# A nanobody against a Campylobacterales plasmid stabilization protein

The surface this nanobody covers combines the end of a helix, the loop that follows it and several neighboring strands. A run of leucines and isoleucines gives it a hydrophobic core, bordered by aromatic, polar and charged side chains. It belongs to a plasmid stabilization protein from Campylobacterales, and the sequence shown may be a single domain of that protein.

Target: MKIEIEYLKKPHKFFAKNSHILTKAQSNQLIIKAIKKILLIEDINVDVKNLKGNLKDYYRVRQGKVRILFEFQNNTIIIKAIVNDIDFRGDVYK

Starting nanobody: QVQLQESGGGLVQAGGSLRLSCAASGNTSSIYAMGWYRQAPGKEREFVAAIIYNGFTNYADSVKGRFTISRDNAKNTVYLQMNSLKPEDTAVYYCASGEFSYWGQGTQVTVSS

Structure prediction before any mutation:
């Protein structure tokens, strides 16, 4: 099983400003752990949830104040994660 | 809020077959994957097989070629067809889903020599 990770524009902007909080390499590791947990391969300690409760919807991974939003596609050879957003959790104004 | 209910366990002779079922109920629209884990006495719970909504499957090496996981989306039910059973397959089989948030109660499979 091979996992490929693609970052869209918003995550690239996040890394440019906030790499001291979360690097791309750290984000890669979180997404790989999240996918293994979603696929029930291993019960890894990562905070991942289906965001909209739908089979085609996004997943979000949380670490600290950071939320990573991704969707993934699965075929027999390659799992591709498409990272749509990385932002701070809405708990900032609370 | 998902409940998982296993069935189909039992006693079988080596070389025999069993079919396990796991029915999901409650808020099942959020279920992406369903799978099977097993635990033999004195051992840690181990992965057996998993299936996702698009039909992709994954198997532990120890069961490849003997076990087949399948699903019926209309019934929110996953099946584990276990063929060519060995005494080493003796365990309590647990259904899991929801990124390991939901587990069934387990069903005993006993394979005698």
């Amino acid at each position: 099983m091979k996992i490929e990770i693609e970052y869209l524009k918003k995550p690239h902007k996040f890394f440019a400003k906030n790499s001291h909080i979360l690097t791309k390499a750290q984000s890669n590791q979180l997404i790989i752990k999240a996918i293994k947990k979603i696929l029930l391969i291993e019960d890894i300690n990562v905070d991942v949830k289906n965001l909209k409760g739908n089979l085609k919807d996004y997943y979000r991974v949380r670490q600290g104040k950071v939320r990573i939003l991704f969707e993934f596609q699965n075929n027999t050879i390659i799992i591709k994660a498409i990272v749509n957003d990385i932002d701070f959790r809405g708990d900032v104004y609370k | 809020q998902v409940q998982l209910q296993e069935s189909g366990g039992g006693l079988v002779q080596a070389g025999g077959s069993l079919r396990l079922s796991c029915a999901a109920s409650g808020n099942t629209s959020s279920i992406y994957a369903m799978g099977w884990y097993r635990q033999a006495p004195g051992k840690e719970r181990e992965f057996v097989a998993a299936i996702i909504y698009n039909g992709f499957t994954n198997y532990a090496d120890s069961v490849k070629g003997r076990f087949t996981i399948s699903r019926d989306n209309a019934k929110n039910t996953v099946y584990l067809q276990m063929n060519s059973l060995k005494p080493e397959d003796t365990a309590v089989y647990y259904c899991a889903s929801g990124e390991f948030s939901y587990w069934g109660q387990g069903t005993q499979v006993t394979v005698s020599s």

Residues are numbered sequentially along each chain, without an antibody numbering scheme. All structures and effects on binding are computed, and none has been tested experimentally.

Mutations always refer to the binder, whose binding loops are CDR1, CDR2 and CDR3. Each design is built from and compared with the baseline, the best sequence up to that point.

## 1. p.Tyr32Gly + p.Ser97Asn

This pair is predicted to destabilize the complex. In the baseline, Tyr32 of CDR1 lies against target Ile38, Leu39 and Phe72, while Ser97 of CDR3 only grazes target Leu40. Glycine removes the ring and loosens the backbone, which may cost hydrophobic contact. The variant has no reliable pose, so its new contacts are unknown.

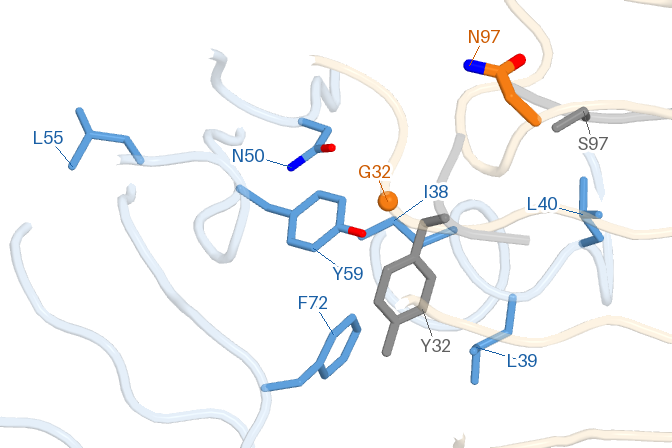
Close-up of p.Tyr32Gly + p.Ser97Asn near target Ile38, Leu39, Leu40 and Phe72, with old side chains in gray, new ones in orange and target residues in blue. Dashes in these pictures mark polar contacts in a single prediction; the text goes by what most predictions agree on, which may be fewer bonds.

## 2. p.Tyr32Leu + p.Glu99Ser

The calculation disfavors these mutations. Leucine keeps position 32 hydrophobic but replaces a flat ring with a branched chain. In CDR3, serine probably lacks the reach that lets Glu99 rest against target Ile38 and Val48. The model cannot place this binder with confidence, and either change could be responsible.

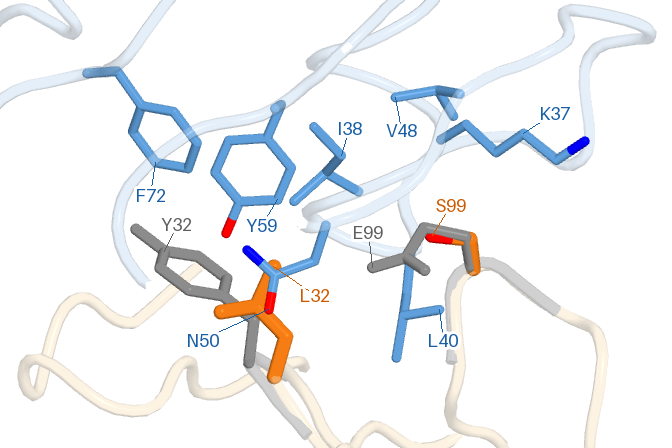
The p.Tyr32Leu + p.Glu99Ser sites, with target Ile38, Val48 and Phe72.

## 3. p.Ala33Pro + p.Ser97Leu

This design comes out far behind in the prediction. Ala33 of CDR1 sets its methyl group against target Leu39 and Leu40. Proline constrains the backbone there, while leucine adds bulk at position 97, also near target Leu40. Distortion or crowding is plausible, though no dependable pose is available to show either.

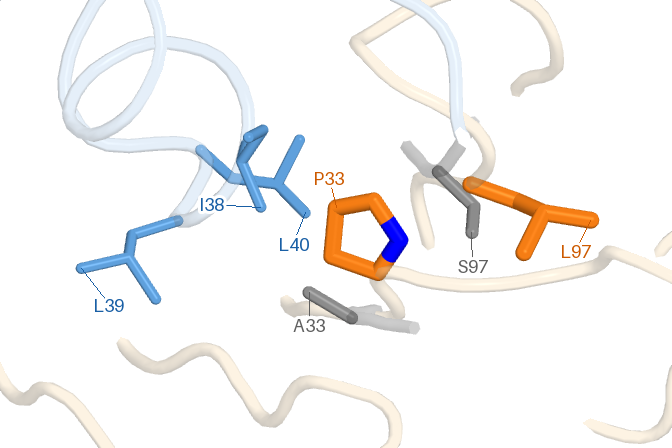
Target Ile38, Leu39 and Leu40 beside p.Ala33Pro + p.Ser97Leu.

## 4. p.Ala50Leu + p.Tyr53Phe

With these CDR2 mutations, predicted binding is essentially unchanged. Ala50 only brushes target Leu39 and Leu40, whereas Leu50 settles against Leu40 and Ile41. The pose shifts, and the ring at position 53 moves from target Leu55 to Leu39.

Binder Ser30 gains hydrogen bonds to target Tyr59 and the Lys56 backbone. Binder Asn54 trades its bond to the backbone of target Asn74 for one to that of Ile77, and binder Ile52 leaves Asn74. Gains and losses appear to cancel, and the starting sequence remains the baseline.

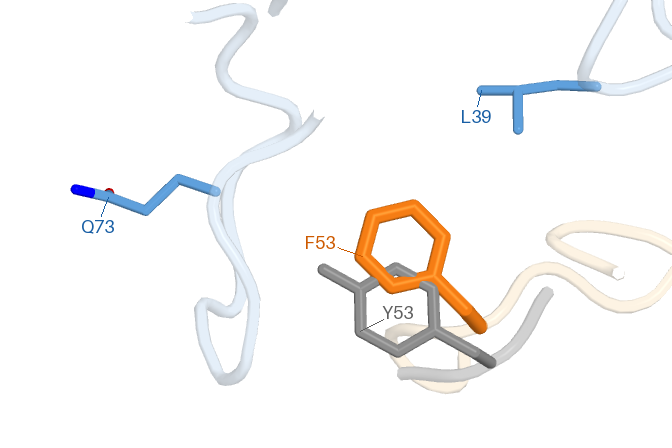
Close-up of p.Tyr53Phe with target Leu39 and Gln73, the old binder laid onto the new pose.

## 5. p.Phe56Tyr + p.Phe100Val

The pair is predicted to diminish binding sharply. Phe56 of CDR2 skims the target from Asn74 to Thr76, and tyrosine adds a hydroxyl to it. Phe100 of CDR3 is more deeply engaged, meeting target Lys37, Leu40, Glu42 and Asp43. Valine may be too short for that site, although the variant's placement is too uncertain to tell.

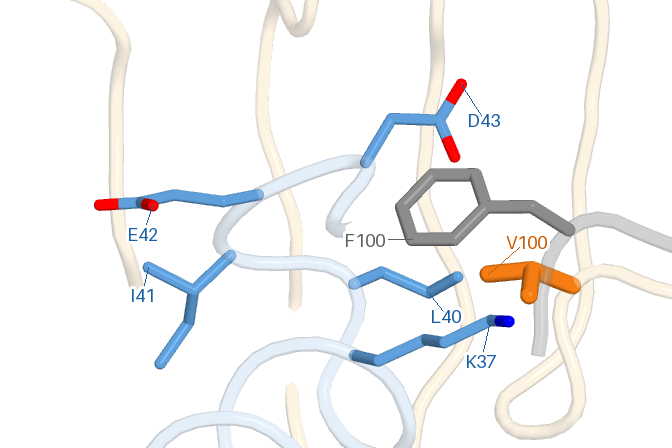
The p.Phe100Val site, with target Lys37 and Leu40 through Asp43.

## 6. p.Ile52Asn + p.Phe100Trp

These mutations are strongly disfavored by the calculation, and no credible pose emerges. Ile52 of CDR2 contacts target Leu39 and Asn74, and asparagine replaces its hydrocarbon with a polar amide. Tryptophan keeps position 100 aromatic, but its double ring may be too large for the space beside target Leu40.

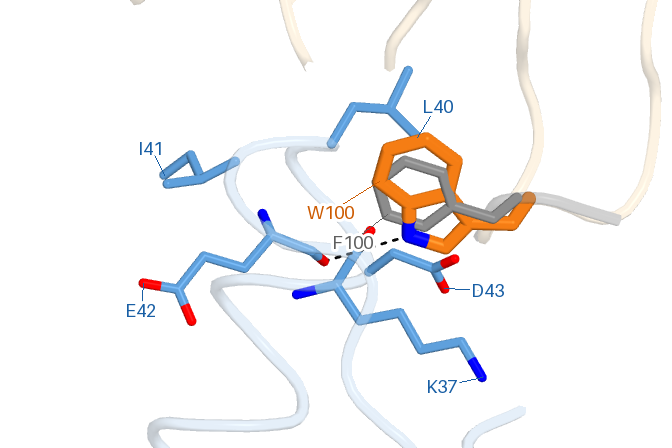
Close-up of p.Phe100Trp among target Lys37, Leu40, Glu42 and Asp43.

## 7. p.Tyr53Leu + p.Phe100Gly

A large destabilization is predicted for this design. Leucine replaces the ring that touches target Leu55, and glycine leaves position 100 with no side chain to cover target Leu40. The second change seems the more drastic, but paired mutations and an unresolved pose leave the cause open.

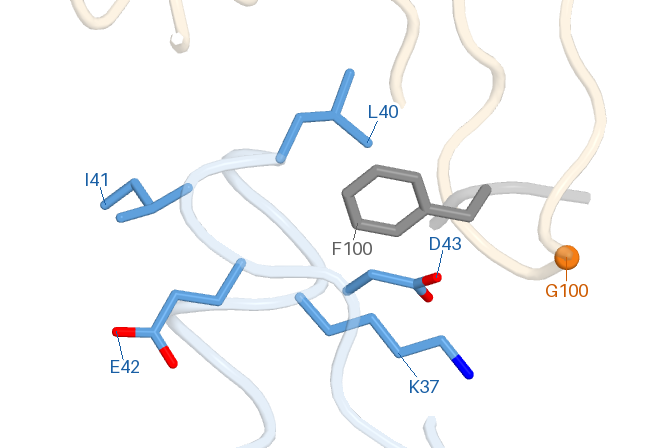
Target Lys37 and Leu40 through Asp43 around p.Phe100Gly.

## 8. p.Ala33Ser + p.Phe56Ser

The two serines come out behind in the prediction. One brings a hydroxyl to the methyl contact with target Leu39 and Leu40, where it may find no partner to make up for lost water. The other removes the ring near target Asn74. Both ideas are tentative, since the binder's position is poorly defined.

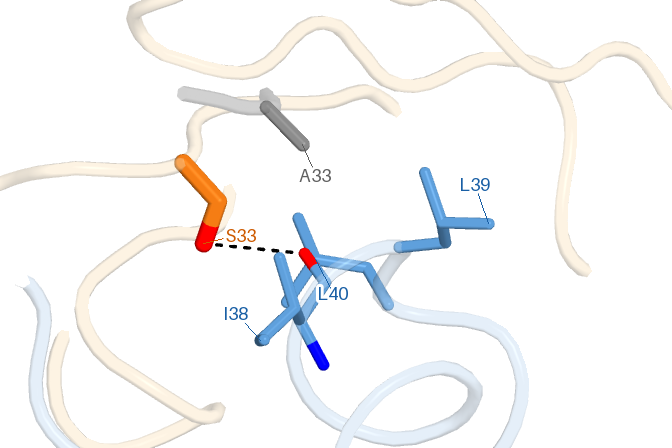
The p.Ala33Ser site, with target Ile38, Leu39 and Leu40.

## 9. p.Tyr53Arg + p.Phe56Val

This CDR2 pair is predicted to stabilize the complex. Arg53 gives up the tyrosine's contact with target Leu55 and finds no lasting replacement. Val56, however, fits against target Asn74 and Asn75, which phenylalanine only skimmed, and binder Phe47 in the framework gains contact with target Ile41.

A compact side chain may let the loop sit closer, though the share of each mutation is unknown. Both enter the baseline.

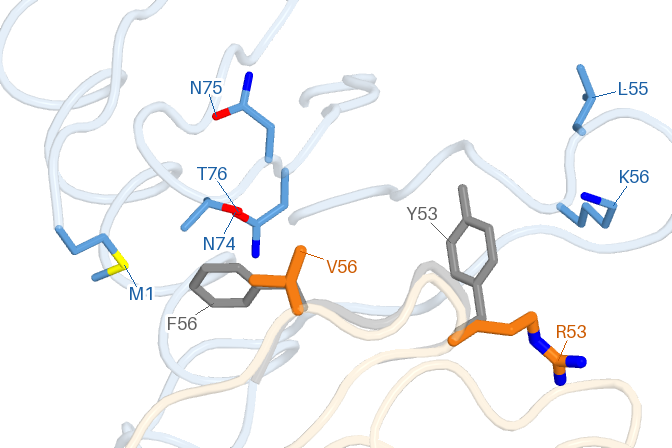
Close-up of p.Tyr53Arg + p.Phe56Val with target Leu55, Asn74, Asn75 and Thr76.

## 10. p.Gly35Ser + p.Phe100Glu

Against the updated baseline, this design falls far behind in the prediction. Gly35 of CDR1 lies just within reach of target Leu40, so serine could crowd it. Glutamate at position 100 brings negative charge to a site bordered by target Glu42 and Asp43. Repulsion is a reasonable guess, with no trustworthy pose to support it.

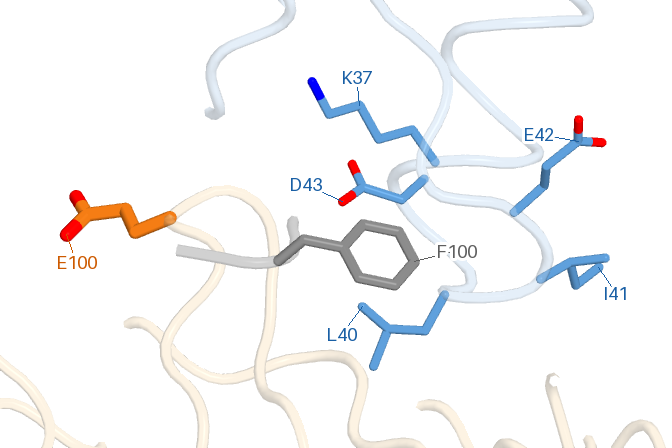
The p.Phe100Glu variant laid onto the earlier design's pose, with target Lys37, Leu40, Glu42 and Asp43.

## 11. p.Tyr32Thr + p.Phe100His

The calculation weighs heavily against this combination. Threonine removes the ring that lies on target Ile38 and Phe72 in the baseline. Histidine keeps a ring at position 100, but a smaller, more polar one that may cover target Leu40 poorly. The model settles on no clear binding arrangement.

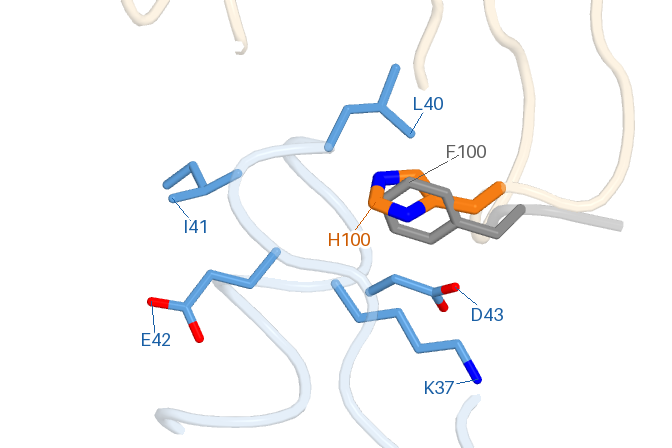
Close-up of p.Phe100His with target Lys37 and Leu40 through Asp43.

## 12. p.Glu99Met + p.Phe100Tyr

These CDR3 mutations are predicted to diminish binding. Glu99 touches target Ile38, and Met99 extends that contact to Lys37, Val48 and Lys49. Tyr100 retains the phenylalanine's contacts and adds hydrogen bonding to the target backbone from Leu40 to Asp43.

The richer contacts do not explain the result. Burying a hydroxyl, or removing a negative charge near lysines, might cost more than they return.

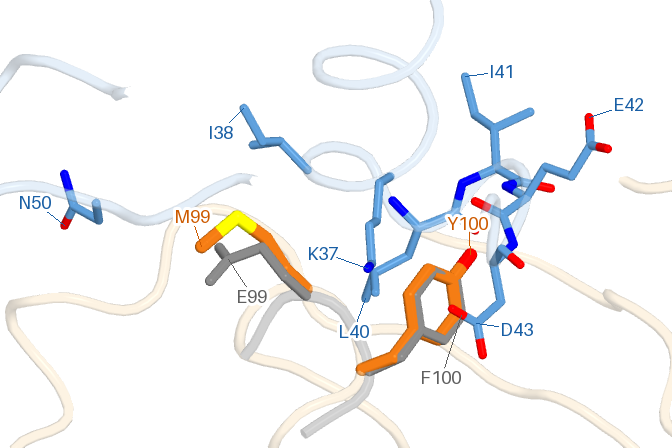
Target Lys37, Ile38 and Leu40 through Asp43 beside p.Glu99Met + p.Phe100Tyr.

## 13. p.Tyr32Phe + p.Ala33Asp

This CDR1 pair is predicted to destabilize the complex severely. Position 32 loses only its hydroxyl, while position 33 gains a carboxylate where alanine meets target Leu39 and Leu40. Burying charge against leucines is generally costly and is the likelier cause, although the binder cannot be reliably positioned.

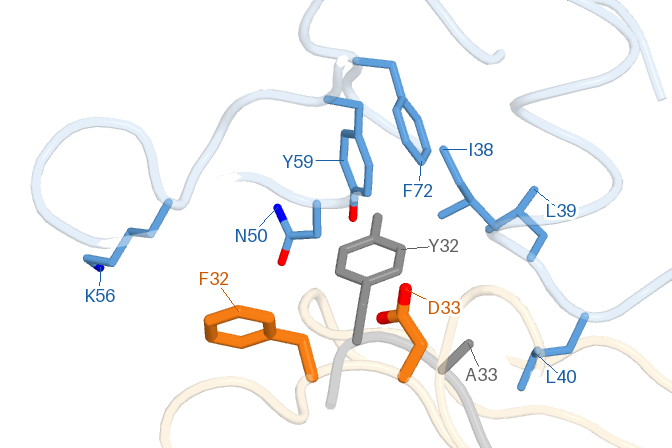
The p.Tyr32Phe + p.Ala33Asp sites, with target Ile38, Leu39, Leu40 and Phe72.

## 14. p.Ala33Tyr + p.Phe100Met

The prediction puts this design far behind and offers no firm pose. Tyrosine is probably too bulky for the alanine's place against target Leu39 and Leu40. Methionine keeps position 100 hydrophobic, though more flexible, and its own effect cannot be separated from that of the tyrosine.

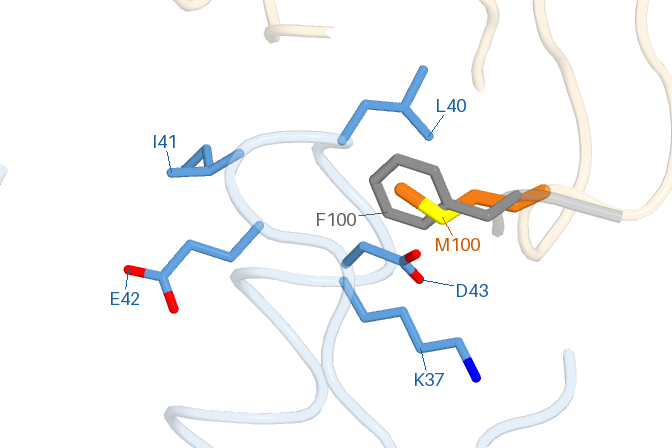
Close-up of p.Phe100Met among target Lys37, Leu40, Glu42 and Asp43.

## 15. p.Asn58Phe + p.Phe100Leu

The calculation favors these mutations. Asn58 of CDR2 touches target Ile41, and Phe58 spans both Leu39 and Ile41, a natural match for a nonpolar ring. Leu100 lets go of target Glu42 but keeps Lys37, Leu40 and Asp43, so this site can be occupied without an aromatic group.

Binder Ile52 regains contact with target Leu39, and framework Tyr37 switches a hydrogen bond from the backbone of target Ile41 to that of Asp43. Better hydrophobic coverage plausibly explains the gain, and both mutations join the baseline.

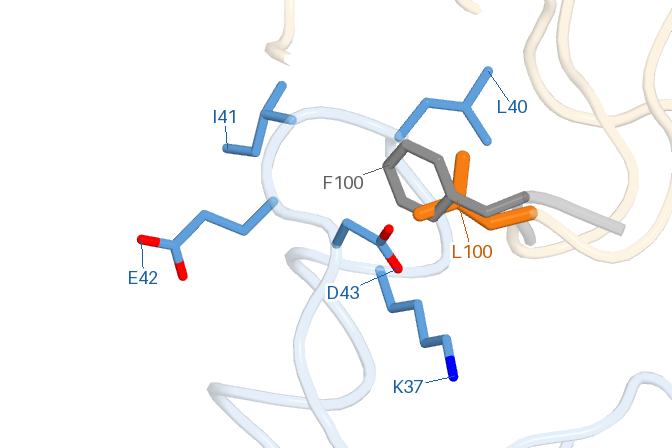
The p.Phe100Leu site, with target Lys37 and Leu40 through Asp43.

## 16. p.Leu100Asn + p.Tyr102Pro

This CDR3 pair is predicted to diminish binding greatly. Asparagine resembles leucine in size but is polar, and it holds none of the contacts with target Lys37, Leu40 and Asp43. Position 102 has no stable target contact before or after, though proline could reshape the loop.

The pose shifts. Binder Phe58 reaches target Ile79, but binder Ala33 loses target Leu40, Glu99 loses target Ile38, and Tyr37 loses its bond to the target's Asp43 backbone.

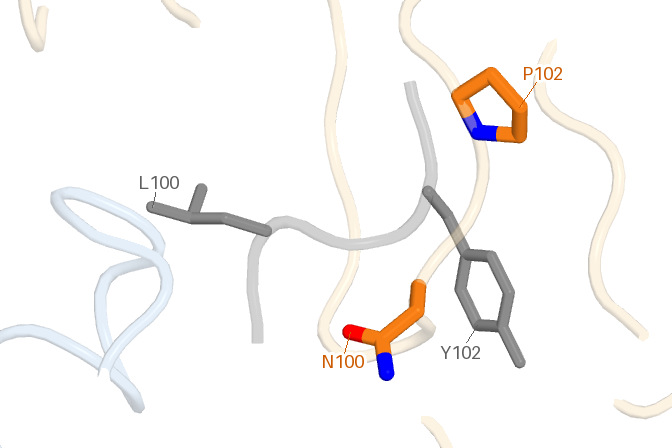
Close-up of p.Leu100Asn + p.Tyr102Pro, the old binder laid onto the new pose, with no target residue close enough to draw.

## 17. p.Tyr32Asp + p.Ile52Thr

These mutations are predicted to boost binding greatly. The pose shifts, and position 32 leaves target Ile38 and Phe72 for Asn50 and Tyr59, with Asp32 hydrogen-bonding to the latter. Thr52 gives up the isoleucine's close fit against target Leu39 and Asn74 and makes only glancing contacts.

The backbone of binder Ser29 now bonds to target Lys52, and binder Ala50 closes onto target Leu39. Binder Tyr37 returns its hydrogen bond from the target's Asp43 backbone to that of Ile41 and stops resting against Leu40, while binder Glu99 leaves target Ile38.

Smaller side chains may permit a new seating in which the aspartate finds a polar partner. Neither mutation is tested alone, and together they pass into the baseline.

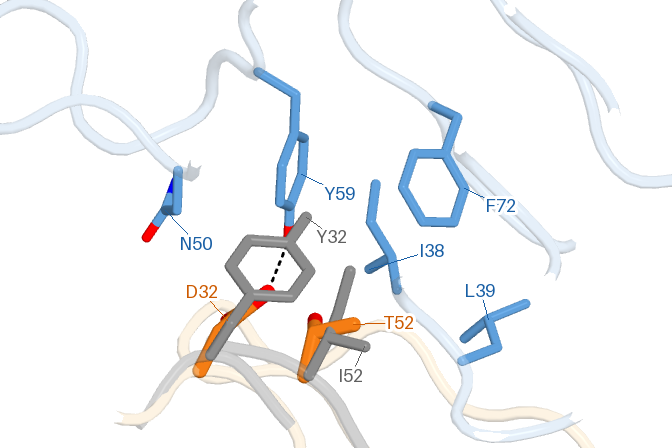
Close-up of p.Tyr32Asp + p.Ile52Thr with target Ile38, Leu39, Asn50, Tyr59 and Phe72, the old binder laid onto the new pose.

## 18. p.Val56Pro + p.Phe58Ile

This design is strongly disfavored by the calculation. In the baseline, Val56 lies against target Phe72 and Gln73, and Phe58 reaches target Met1, Leu39, Ile41 and Ile79. Pro56 touches Asn74 instead, and Ile58 keeps only Leu39 and Ile41.

Binder Ser29 also loses its bond to target Lys52, Asp32 leaves target Asn50, and Ala50 leaves target Leu39. A stiffer loop and a shorter hydrophobic group may together unsettle the wider interface, and the baseline stands.

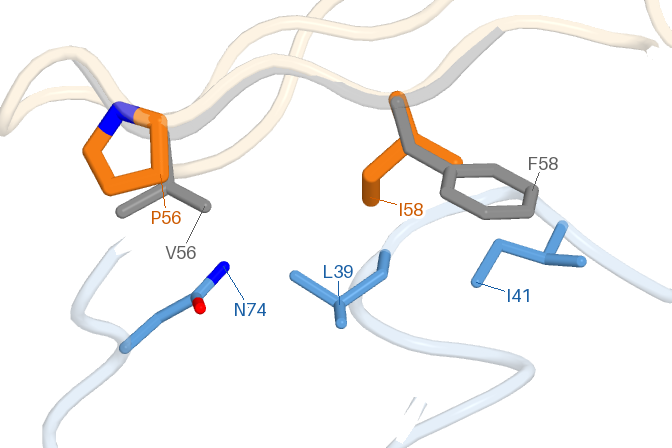
The p.Val56Pro + p.Phe58Ile sites, with target Leu39, Ile41 and Asn74.

## What the target asks of a binder

The best sequence overall is design 17, which carries p.Tyr32Asp + p.Ile52Thr + p.Tyr53Arg + p.Phe56Val + p.Asn58Phe + p.Phe100Leu. It comes out far ahead of the start in the prediction, with a confidently modeled interface.

Final nanobody: QVQLQESGGGLVQAGGSLRLSCAASGNTSSIDAMGWYRQAPGKEREFVAAITRNGVTFYADSVKGRFTISRDNAKNTVYLQMNSLKPEDTAVYYCASGELSYWGQGTQVTVSS

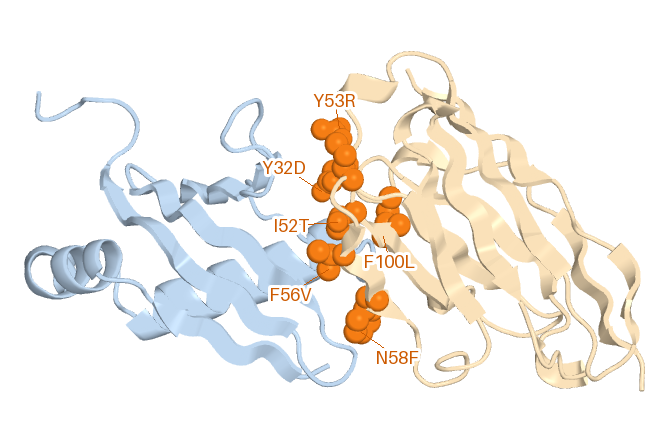
The whole final complex, with the target in pale blue, the binder in pale orange and side chains that differ from the start as orange spheres.

The predictions favor nonpolar cover for target Leu39, Leu40 and Ile41. Binder Ala33, Phe47, Ala50, Phe58 and Leu100 supply it, while binder Tyr37 hydrogen-bonds to the backbone of target Leu40 and Ile41. Position 33 appears to need a small nonpolar group, position 58 a broad ring, and position 100 a well-fitting hydrophobe such as leucine or phenylalanine. Compact threonine at 52 and valine at 56 suit the final pose.

Around this core, the models favor polar partners. Binder Asp32 bonds to target Tyr59, and Glu99 forms a salt bridge with target Lys37. The backbones of binder Ser29 and Thr57 bond to target Lys52 and Asn74, respectively. Binder Arg53 bonds to target Asn50, although its positive charge lies close to that of Lys52.

Because every mutation is tested in a pair, the cautions are inferences. The predictions argue against bulk, polarity or proline at position 33, against very small, oversized or polar side chains at 100, and against combining proline at 56 with loss of the ring at 58.